Side-chain swaps in a nanobody designed against GTP cyclohydrolase 1

Target, GTP cyclohydrolase 1 from Alphaproteobacteria: MDLCEGGLAADVNYSGTASLCGSRSRPNDADIERAVSILISATGDDPMREGLVGTPERVARAWREWFGGYAIDPATLLTRTFGEALEYQDTIMLRAIPLTSTCEHHLAPITGFAHVAYRPASRVVGISKLSRLVDAFARRLQLQERLTRQIGQTLEDVLKPRGVAVVIEASHGCMSGRGVRQHGVSMVTHCWLGEFNDDQQLRRDLLAALPLGGTGR

Starting nanobody (VHH): QVQLVESGGGLVQAGGSLRLSCAVSGRTDGIGLVGWFRQAPGKEREFVAGIIWNQRIKYVADSAKGRFTISRDNAKNSVYLQMDSLKPEDTALYYCAAEDLSIVSSDDVDDDMDYWGQGTQVTVSS

Predicted starting complex, target first:
């Protein structure tokens, strides 16, 4: 239960006041730096040694970059559209979009590629917007399956296409760093909507065109 | 860096035809959509037609459908807009524009396209 018993919707909007129930302020840089120093100390190393004394500040700056996607409404990336010009049901696809995200379980990196396709009905966006859509969702705490679905659902909701396909192949730091791990293990997730959900041949054709298999080839 | 140079504008009577050309030079391996936009005085810039560089997919705005045709010459790295049955309301400054697919960051706010030409004037007399 994220809300107090009897809590109201106002308790879900956090602000700069001290949190009692459902309210919280965003930490300032000093608070972030202090937290990083504590995590460094927890390793058993000396947070004041020359190589580490600047690490809290560097992590605080990196944190804003890594999680900048929370400040972006991904739907707005798709608002400028073009009129319909397609004579047939052509698939628009951008392959091998670089993907860097953070797994919410252990804050470990997720790295790999996203492949995004849609079959337009009446609305088309610039192809570069597909990359930016991926980036906006990837720069958040994520699960790979949720990331895949969020990208696909946003395309569906904004463009209302005849079909959407999203395929992500990515490696997870927590998987590669635990126990005897083989480098090159990756997770593949899919989101199929509309015609891609209904037509196995479209899925097979799309998958056959993708450079899956760990090297991005 | 990509450079776009338009040509082919001019004065034409209603019902006439013009062919606009956009020469695309520089690093072309990262280009996505290449398109034509127009802006009449006092109006917002609007999309006219475009072509996805690598997939031969063409888009034409409803106002131009059936009258304008976009095509690409791969050998010359050029995109053409054939404008037929021109009307006075087609009078505008026509721009060629292109996307840069190497830009992946969602932090960049842009006006849909990453490169813009200087524009070529089309004037349709009644």
């Amino acid at each position: 239960m994220d809300l107090c018993e009897g809590g109201l919707a106002a308790d879900v909007n956090y602000s700069g006041t001290a949190s009692l129930c459902g309210s919280r302020s965003r930490p300032n840089d000093a608070d972030i730096e202090r937290a990083v120093s504590i995590l460094i100390s927890a390793t058993g190393d000396d947070p004041m040694r020359e190589g580490l004394v600047g690490t809290p500040e560097r992590v605080a700056r990196a944190w804003r970059e890594w999680f900048g996607g929370y400040a972006i409404d991904p739907a707005t990336l798709l608002t400028r559209t073009f009129g319909e010009a397609l004579e047939y049901q052509d698939t628009i696809m951008l392959r091998a979009i670089p993907l860097t995200s953070t797994c919410e379980h252990h804050l470990a990196p997720i790295t790999g590629f996203a492949h995004v396709a849609y079959r337009p009905a009446s609305r088309v966006v610039g192809i570069s917007k597909l990359s930016r859509l991926v980036d906006a969702f990837a720069r958040r705490l994520q699960l790979q399956e949720r990331l895949t679905r969020q990208i696909g659902q946003t395309l569906e909701d904004v463009l209302k296409p005849r079909g959407v396909a999203v395929v992500i192949e990515a490696s997870h730091g927590c998987m590669s760093g635990r126990g005897v791990r083989q480098h090159g293990v990756s997770m593949v997730t899919h989101c199929w909507l509309g015609e891609f959900n209904d037509d196995q041949q479209l899925r097979r054709d799309l998958l056959a065109a993708l450079p899956l298999g760990g090297t991005g080839r | 860096q990509v450079q776009l140079v338009e040509s082919g504008g001019g004065l034409v009577q209603a019902g006439g035809s013009l062919r606009l050309s956009c020469a695309v030079s520089g690093r072309t391996d990262g280009i996505g959509l290449v398109g034509w936009f127009r802006q009449a005085p006092g109006k917002e810039r609007e999309f006219v037609a475009g072509i996805i560089w690598n997939q031969r997919i063409k888009y034409v705005a409803d106002s131009a459908k059936g009258r304008f045709t976009i095509s690409r010459d791969n050998a010359k790295n050029s995109v053409y807009l054939q404008m037929d049955s021109l009307k006075p309301e087609d009078t505008a400054l026509y721009y060629c524009a292109a996307e840069d697919l190497s830009i992946v960051s969602s932090d960049d706010v842009d006006d849909d396209m990453d490169y813009w030409g200087q524009g070529t004037q089309v004037t349709v007399s009644s």

Residues are numbered sequentially along each chain, not by an antibody scheme. In the starting model, target F82 lay against nanobody L33, F37 and F47. From CDR2, I52 touched target I127, Q55 hydrogen-bonded to the backbone of target M93, and Y59 met target L86 and V124. CDR3 covered target residues between G126 and R139, and its aspartates formed salt bridges with target R80, K129, R132 and R139. All structures and binding outcomes described here came from computation, not experiment. Each trial was compared with the best design so far, called the template.

Trial 1, L33->F + S105->G + D108->P, was predicted to bind worse than the starting design. L33 had rested on target F82, S105 had only grazed target R132, D135 and R139, and D108 had no consistent partner. The variant could not be placed reliably on the target, and no single swap could be blamed.

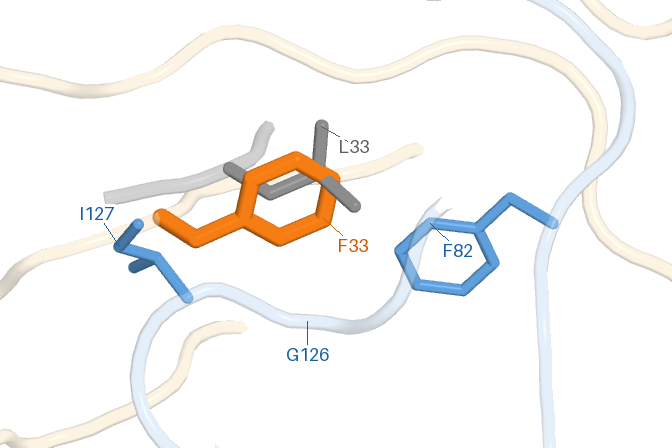
Nanobody L33->F near target F82, G126 and I127, with the old side chain gray, the new one orange and target residues blue. These views use one predicted model apiece and draw its polar contacts as dashes; some don't hold up in repeat predictions, and the text doesn't count them.

Trial 2, V104->S, scored below the template. Valine had packed against target S131, and the serine variant had no well-defined binding mode. Losing that nonpolar contact may have mattered in this background. The starting design remained the template.

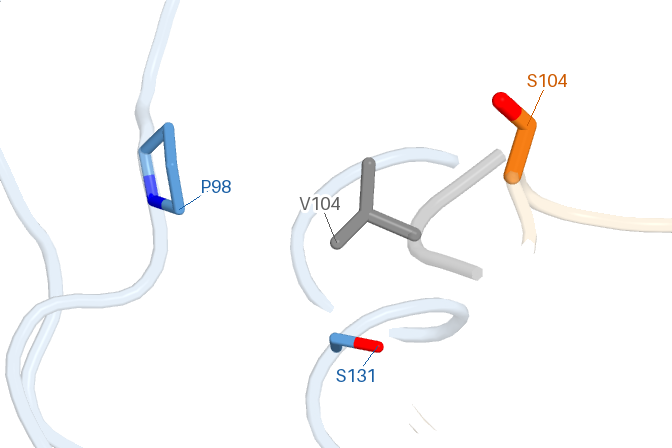
Nanobody V104->S with target P98 and S131.

Trial 3, S106->I, was predicted to boost binding. Serine had hydrogen-bonded to target D135 and R139. Isoleucine gave up those side-chain bonds, kept the backbone bond to target D135, and packed against target I72, D135, A136 and R139. The larger hydrocarbon group probably suited the nonpolar surface among these charges. Target R132 also lost its salt bridge to nanobody D114 but gained bonds to the backbones of nanobody S105, D108 and V109. This design became the template.

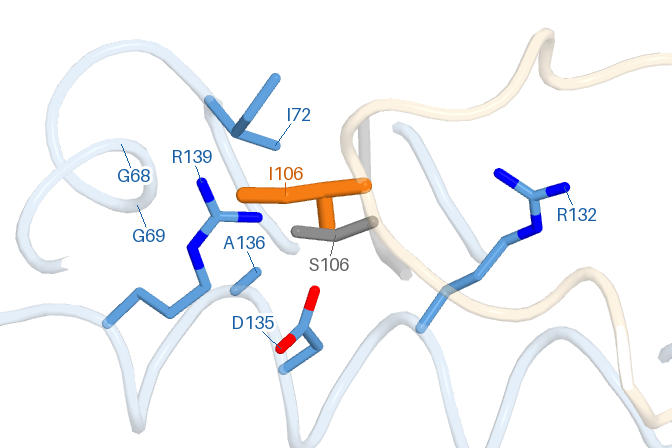
Nanobody S106->I with target I72, R132, D135, A136 and R139.

Trial 4, S105->D, was expected to hurt binding severely. The backbone of S105 had bonded to target R132, whereas the variant gave no dependable complex. Repulsion from nearby target D135 was one possible cause, despite the arginines around it.

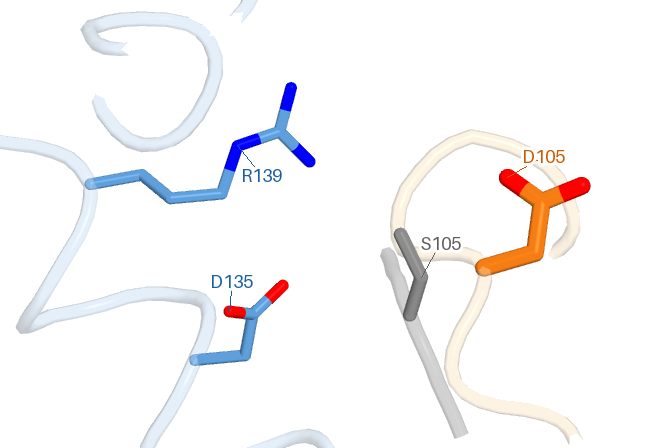
Nanobody S105->D with target D135 and R139.

Trial 5, I106->V, scored far below the template. Isoleucine had reached target I72, D135, A136 and R139, but valine yielded no trustworthy placement. Since both serine and valine fell short of isoleucine, the position seemed to need reach as well as hydrophobicity. I106 was retained.

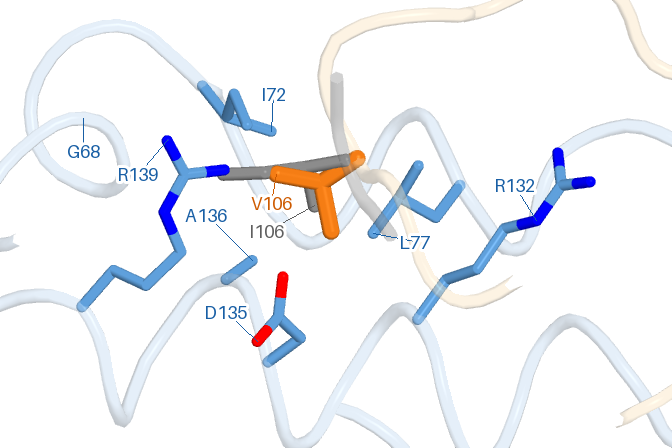
Nanobody I106->V with target I72, D135, A136 and R139.

Trial 6, K58->R + Y59->L + V104->S, was predicted to bind better. K58 had scarcely reached target E87, whereas arginine formed a salt bridge with it, along with packing and a backbone hydrogen bond to target L86. Position 59 exchanged contact with target I92 for A85 while staying on target V124. Position 104 traded packing on target S131 for a backbone bond to target R132. Nanobody I52, Q55 and I57 also gained contacts with target I92, T91 and D90, respectively. V104->S had scored poorly alone, so either its effect depended on context or the other swaps outweighed it. All three entered the template.

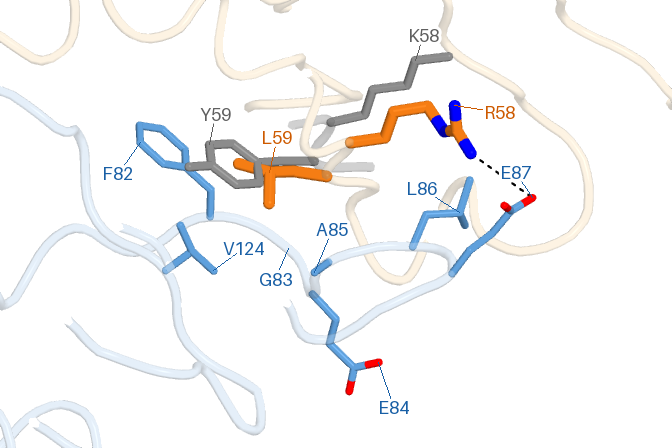
Nanobody Y59->L + K58->R with target A85, L86, E87 and V124.

Trial 7, L101->I, scored about level with the template. Leucine had touched target I127 and S128, while isoleucine touched only I127. Either isomer apparently supplied enough nonpolar contact, and L101 stayed.

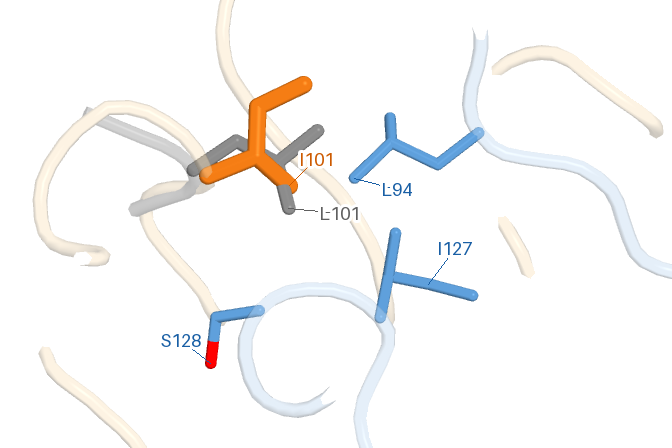
Nanobody L101->I with target L94, I127 and S128.

Trial 8, L33->Y, was predicted to diminish binding sharply. Leucine's packing against target F82 gave way to an uncertain placement of the nanobody. An aromatic ring may have been too bulky here, which would also fit trial 1, although phenylalanine was never tested alone.

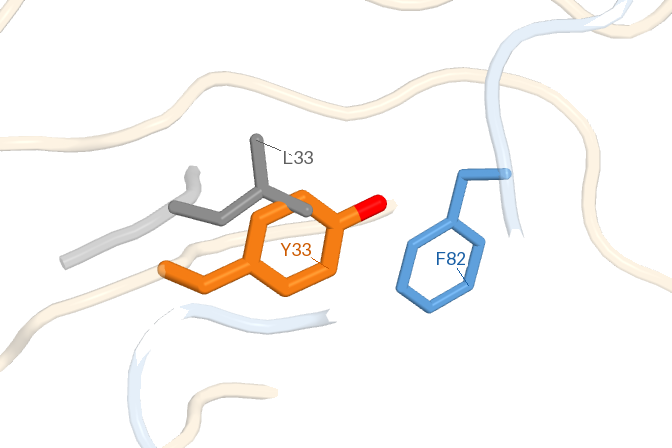
Nanobody L33->Y with target F82.

Trial 9, Q55->Y, was predicted to bind far worse. Glutamine had hydrogen-bonded to the backbones of target T91 and M93, but tyrosine merely brushed target M93 and L94. Nanobody I52 also lost target I92, and nanobody I57 moved from target D90 to Y88. A flexible amide probably matched this exposed backbone better than a rigid ring.

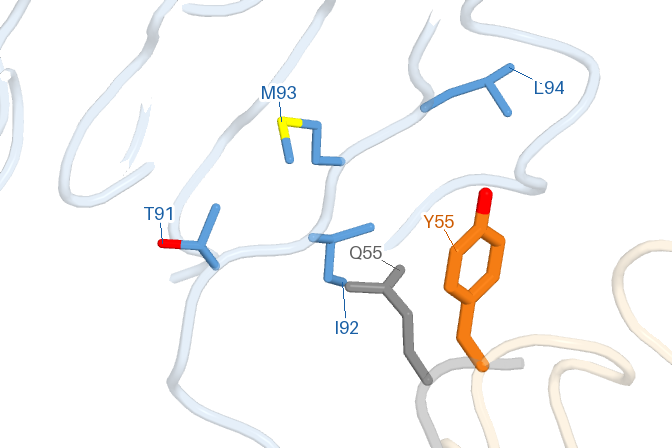
Nanobody Q55->Y with target T91, I92, M93 and L94.

Trial 10, R58->H, left predicted binding essentially unchanged. Histidine lost the salt bridge to target E87 and the backbone bond to target L86, keeping only a marginal touch on the latter. The contacts did not explain the tie, which suggested that R58 was not the main source of the gain in trial 6. The template kept R58.

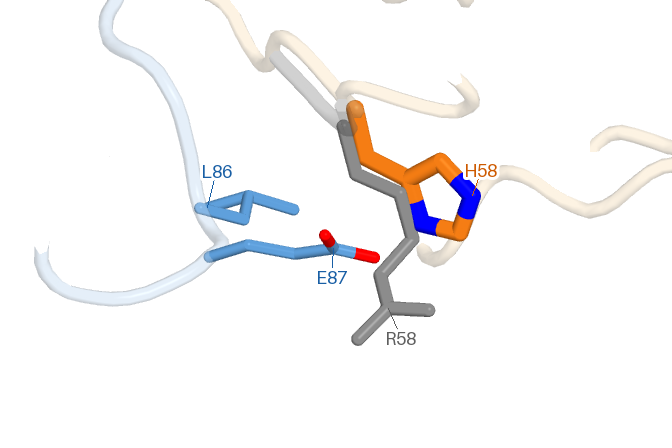
Nanobody R58->H with target L86 and E87.

Trial 11, L59->Y, scored far below the template. Leucine had sat against target A85 and V124, and restoring tyrosine left no reliable complex. This isolated L59 as important alongside R58 and S104. Tyrosine had been accommodated in earlier templates, so the preference for a smaller side chain may have depended on those accompanying swaps.

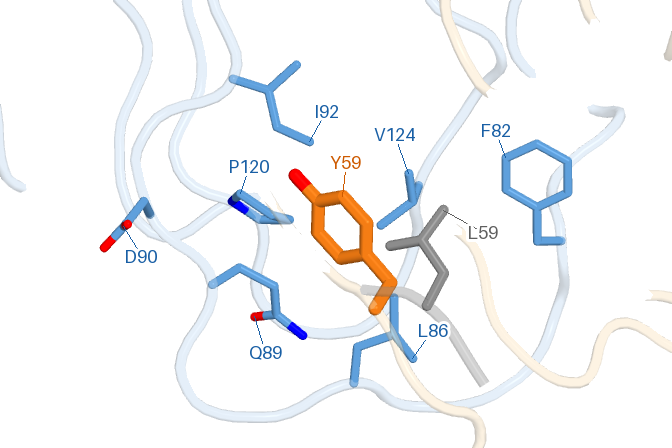
Nanobody L59->Y with target F82, L86, I92 and V124.

Trial 12, D112->I, was expected to help binding. Aspartate had packed against target R80 and formed a salt bridge with it. Isoleucine sacrificed the charge pair but lay across target R80, T81 and F82, plausibly extending the hydrophobic cluster around F82. The nanobody shifted, bringing its F47 onto target L86 and its I57 and L59 onto target Y88, while contacts with target D90, T91 and I92 were lost. The swap was carried forward.

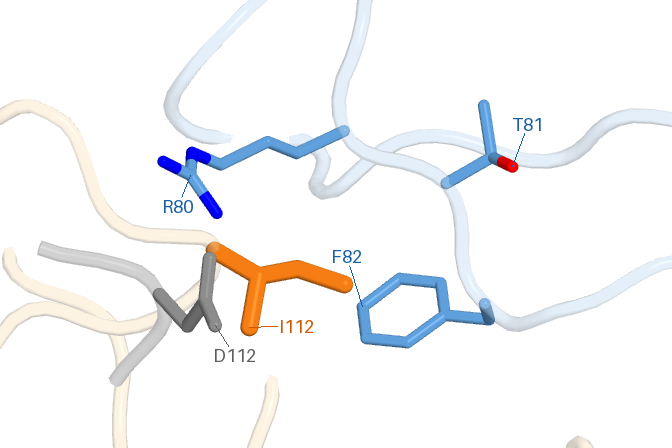
Nanobody D112->I with target R80, T81 and F82.

Trial 13, I112->T, was predicted to diminish binding greatly. Threonine held no consistent contact where isoleucine had spanned target R80 to F82. The nanobody shifted again, losing the new packing on target L86 and Y88 and gaining contacts with target I92 and V124. Branching alone seemed insufficient without isoleucine's larger nonpolar surface.

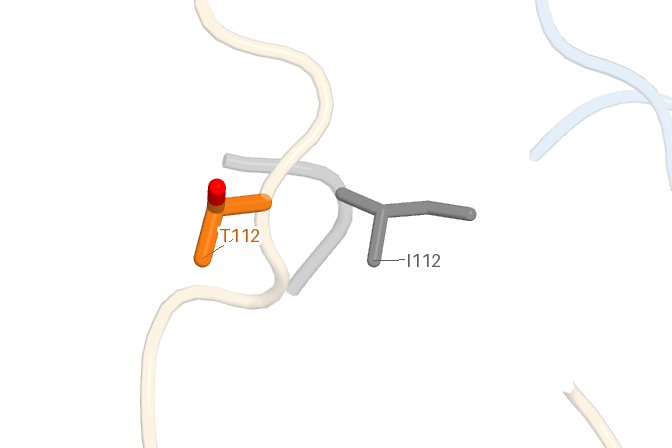
Nanobody I112->T, with the old binder superimposed on the new pose.

Trial 14, G32->R, was expected to hurt binding badly. Glycine had been at the edge of contact with target I127, and the arginine variant could not be positioned with confidence. A long, charged side chain may have crowded this nonpolar spot, or the loop may have needed glycine's flexibility.

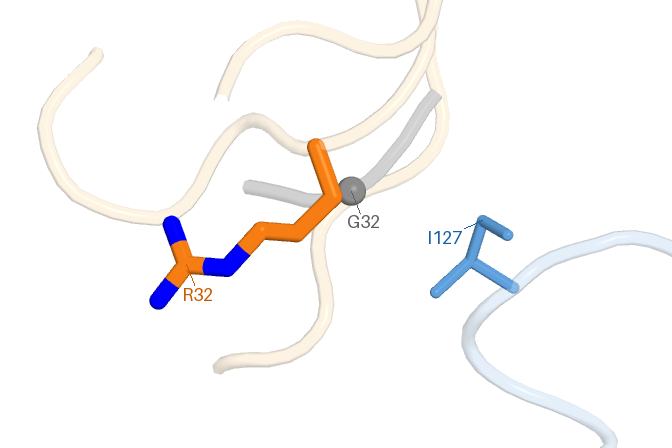
Nanobody G32->R with target I127.

The best design came from trial 12, carried K58->R + Y59->L + V104->S + S106->I + D112->I, and was predicted to bind far better than the start, with a confidently modelled interface.

Final nanobody: QVQLVESGGGLVQAGGSLRLSCAVSGRTDGIGLVGWFRQAPGKEREFVAGIIWNQRIRLVADSAKGRFTISRDNAKNSVYLQMDSLKPEDTALYYCAAEDLSISSIDDVDDIMDYWGQGTQVTVSS

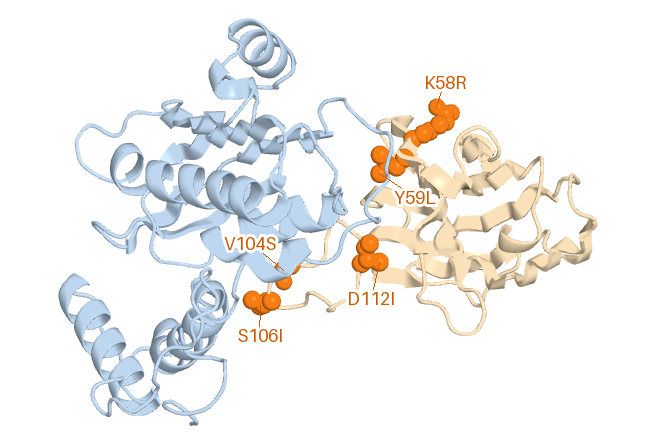
The final complex, with the target pale blue, the nanobody pale orange and side chains that differ from the start as orange spheres.

Overall, the predictions favored nonpolar packing at several points on a charged surface. In the final model, nanobody L33, F37, F47, I112 and M113 surrounded target F82, nanobody I57 and L59 covered target Y88, and nanobody I52 and L101 met target I127. Nanobody I106 lay against target G68 and R139 in that model, with its neighbor S105 on target R132, D135 and A136. Polar anchors ran from nanobody Q55 to the backbone of target M93, from nanobody E99 to target I127 and S128, and from CDR3 aspartates to target R80, K129 and R132.

For the binder, the predictions favored isoleucine at 106 and 112, leucine at 33 and 59, glutamine at 55, and small, uncharged residues at 32 and 105, while tolerating histidine at 58 and isoleucine at 101. They disfavored tyrosine at 33, 55 or 59, arginine at 32, aspartate at 105, and smaller or more polar side chains at 106 and 112.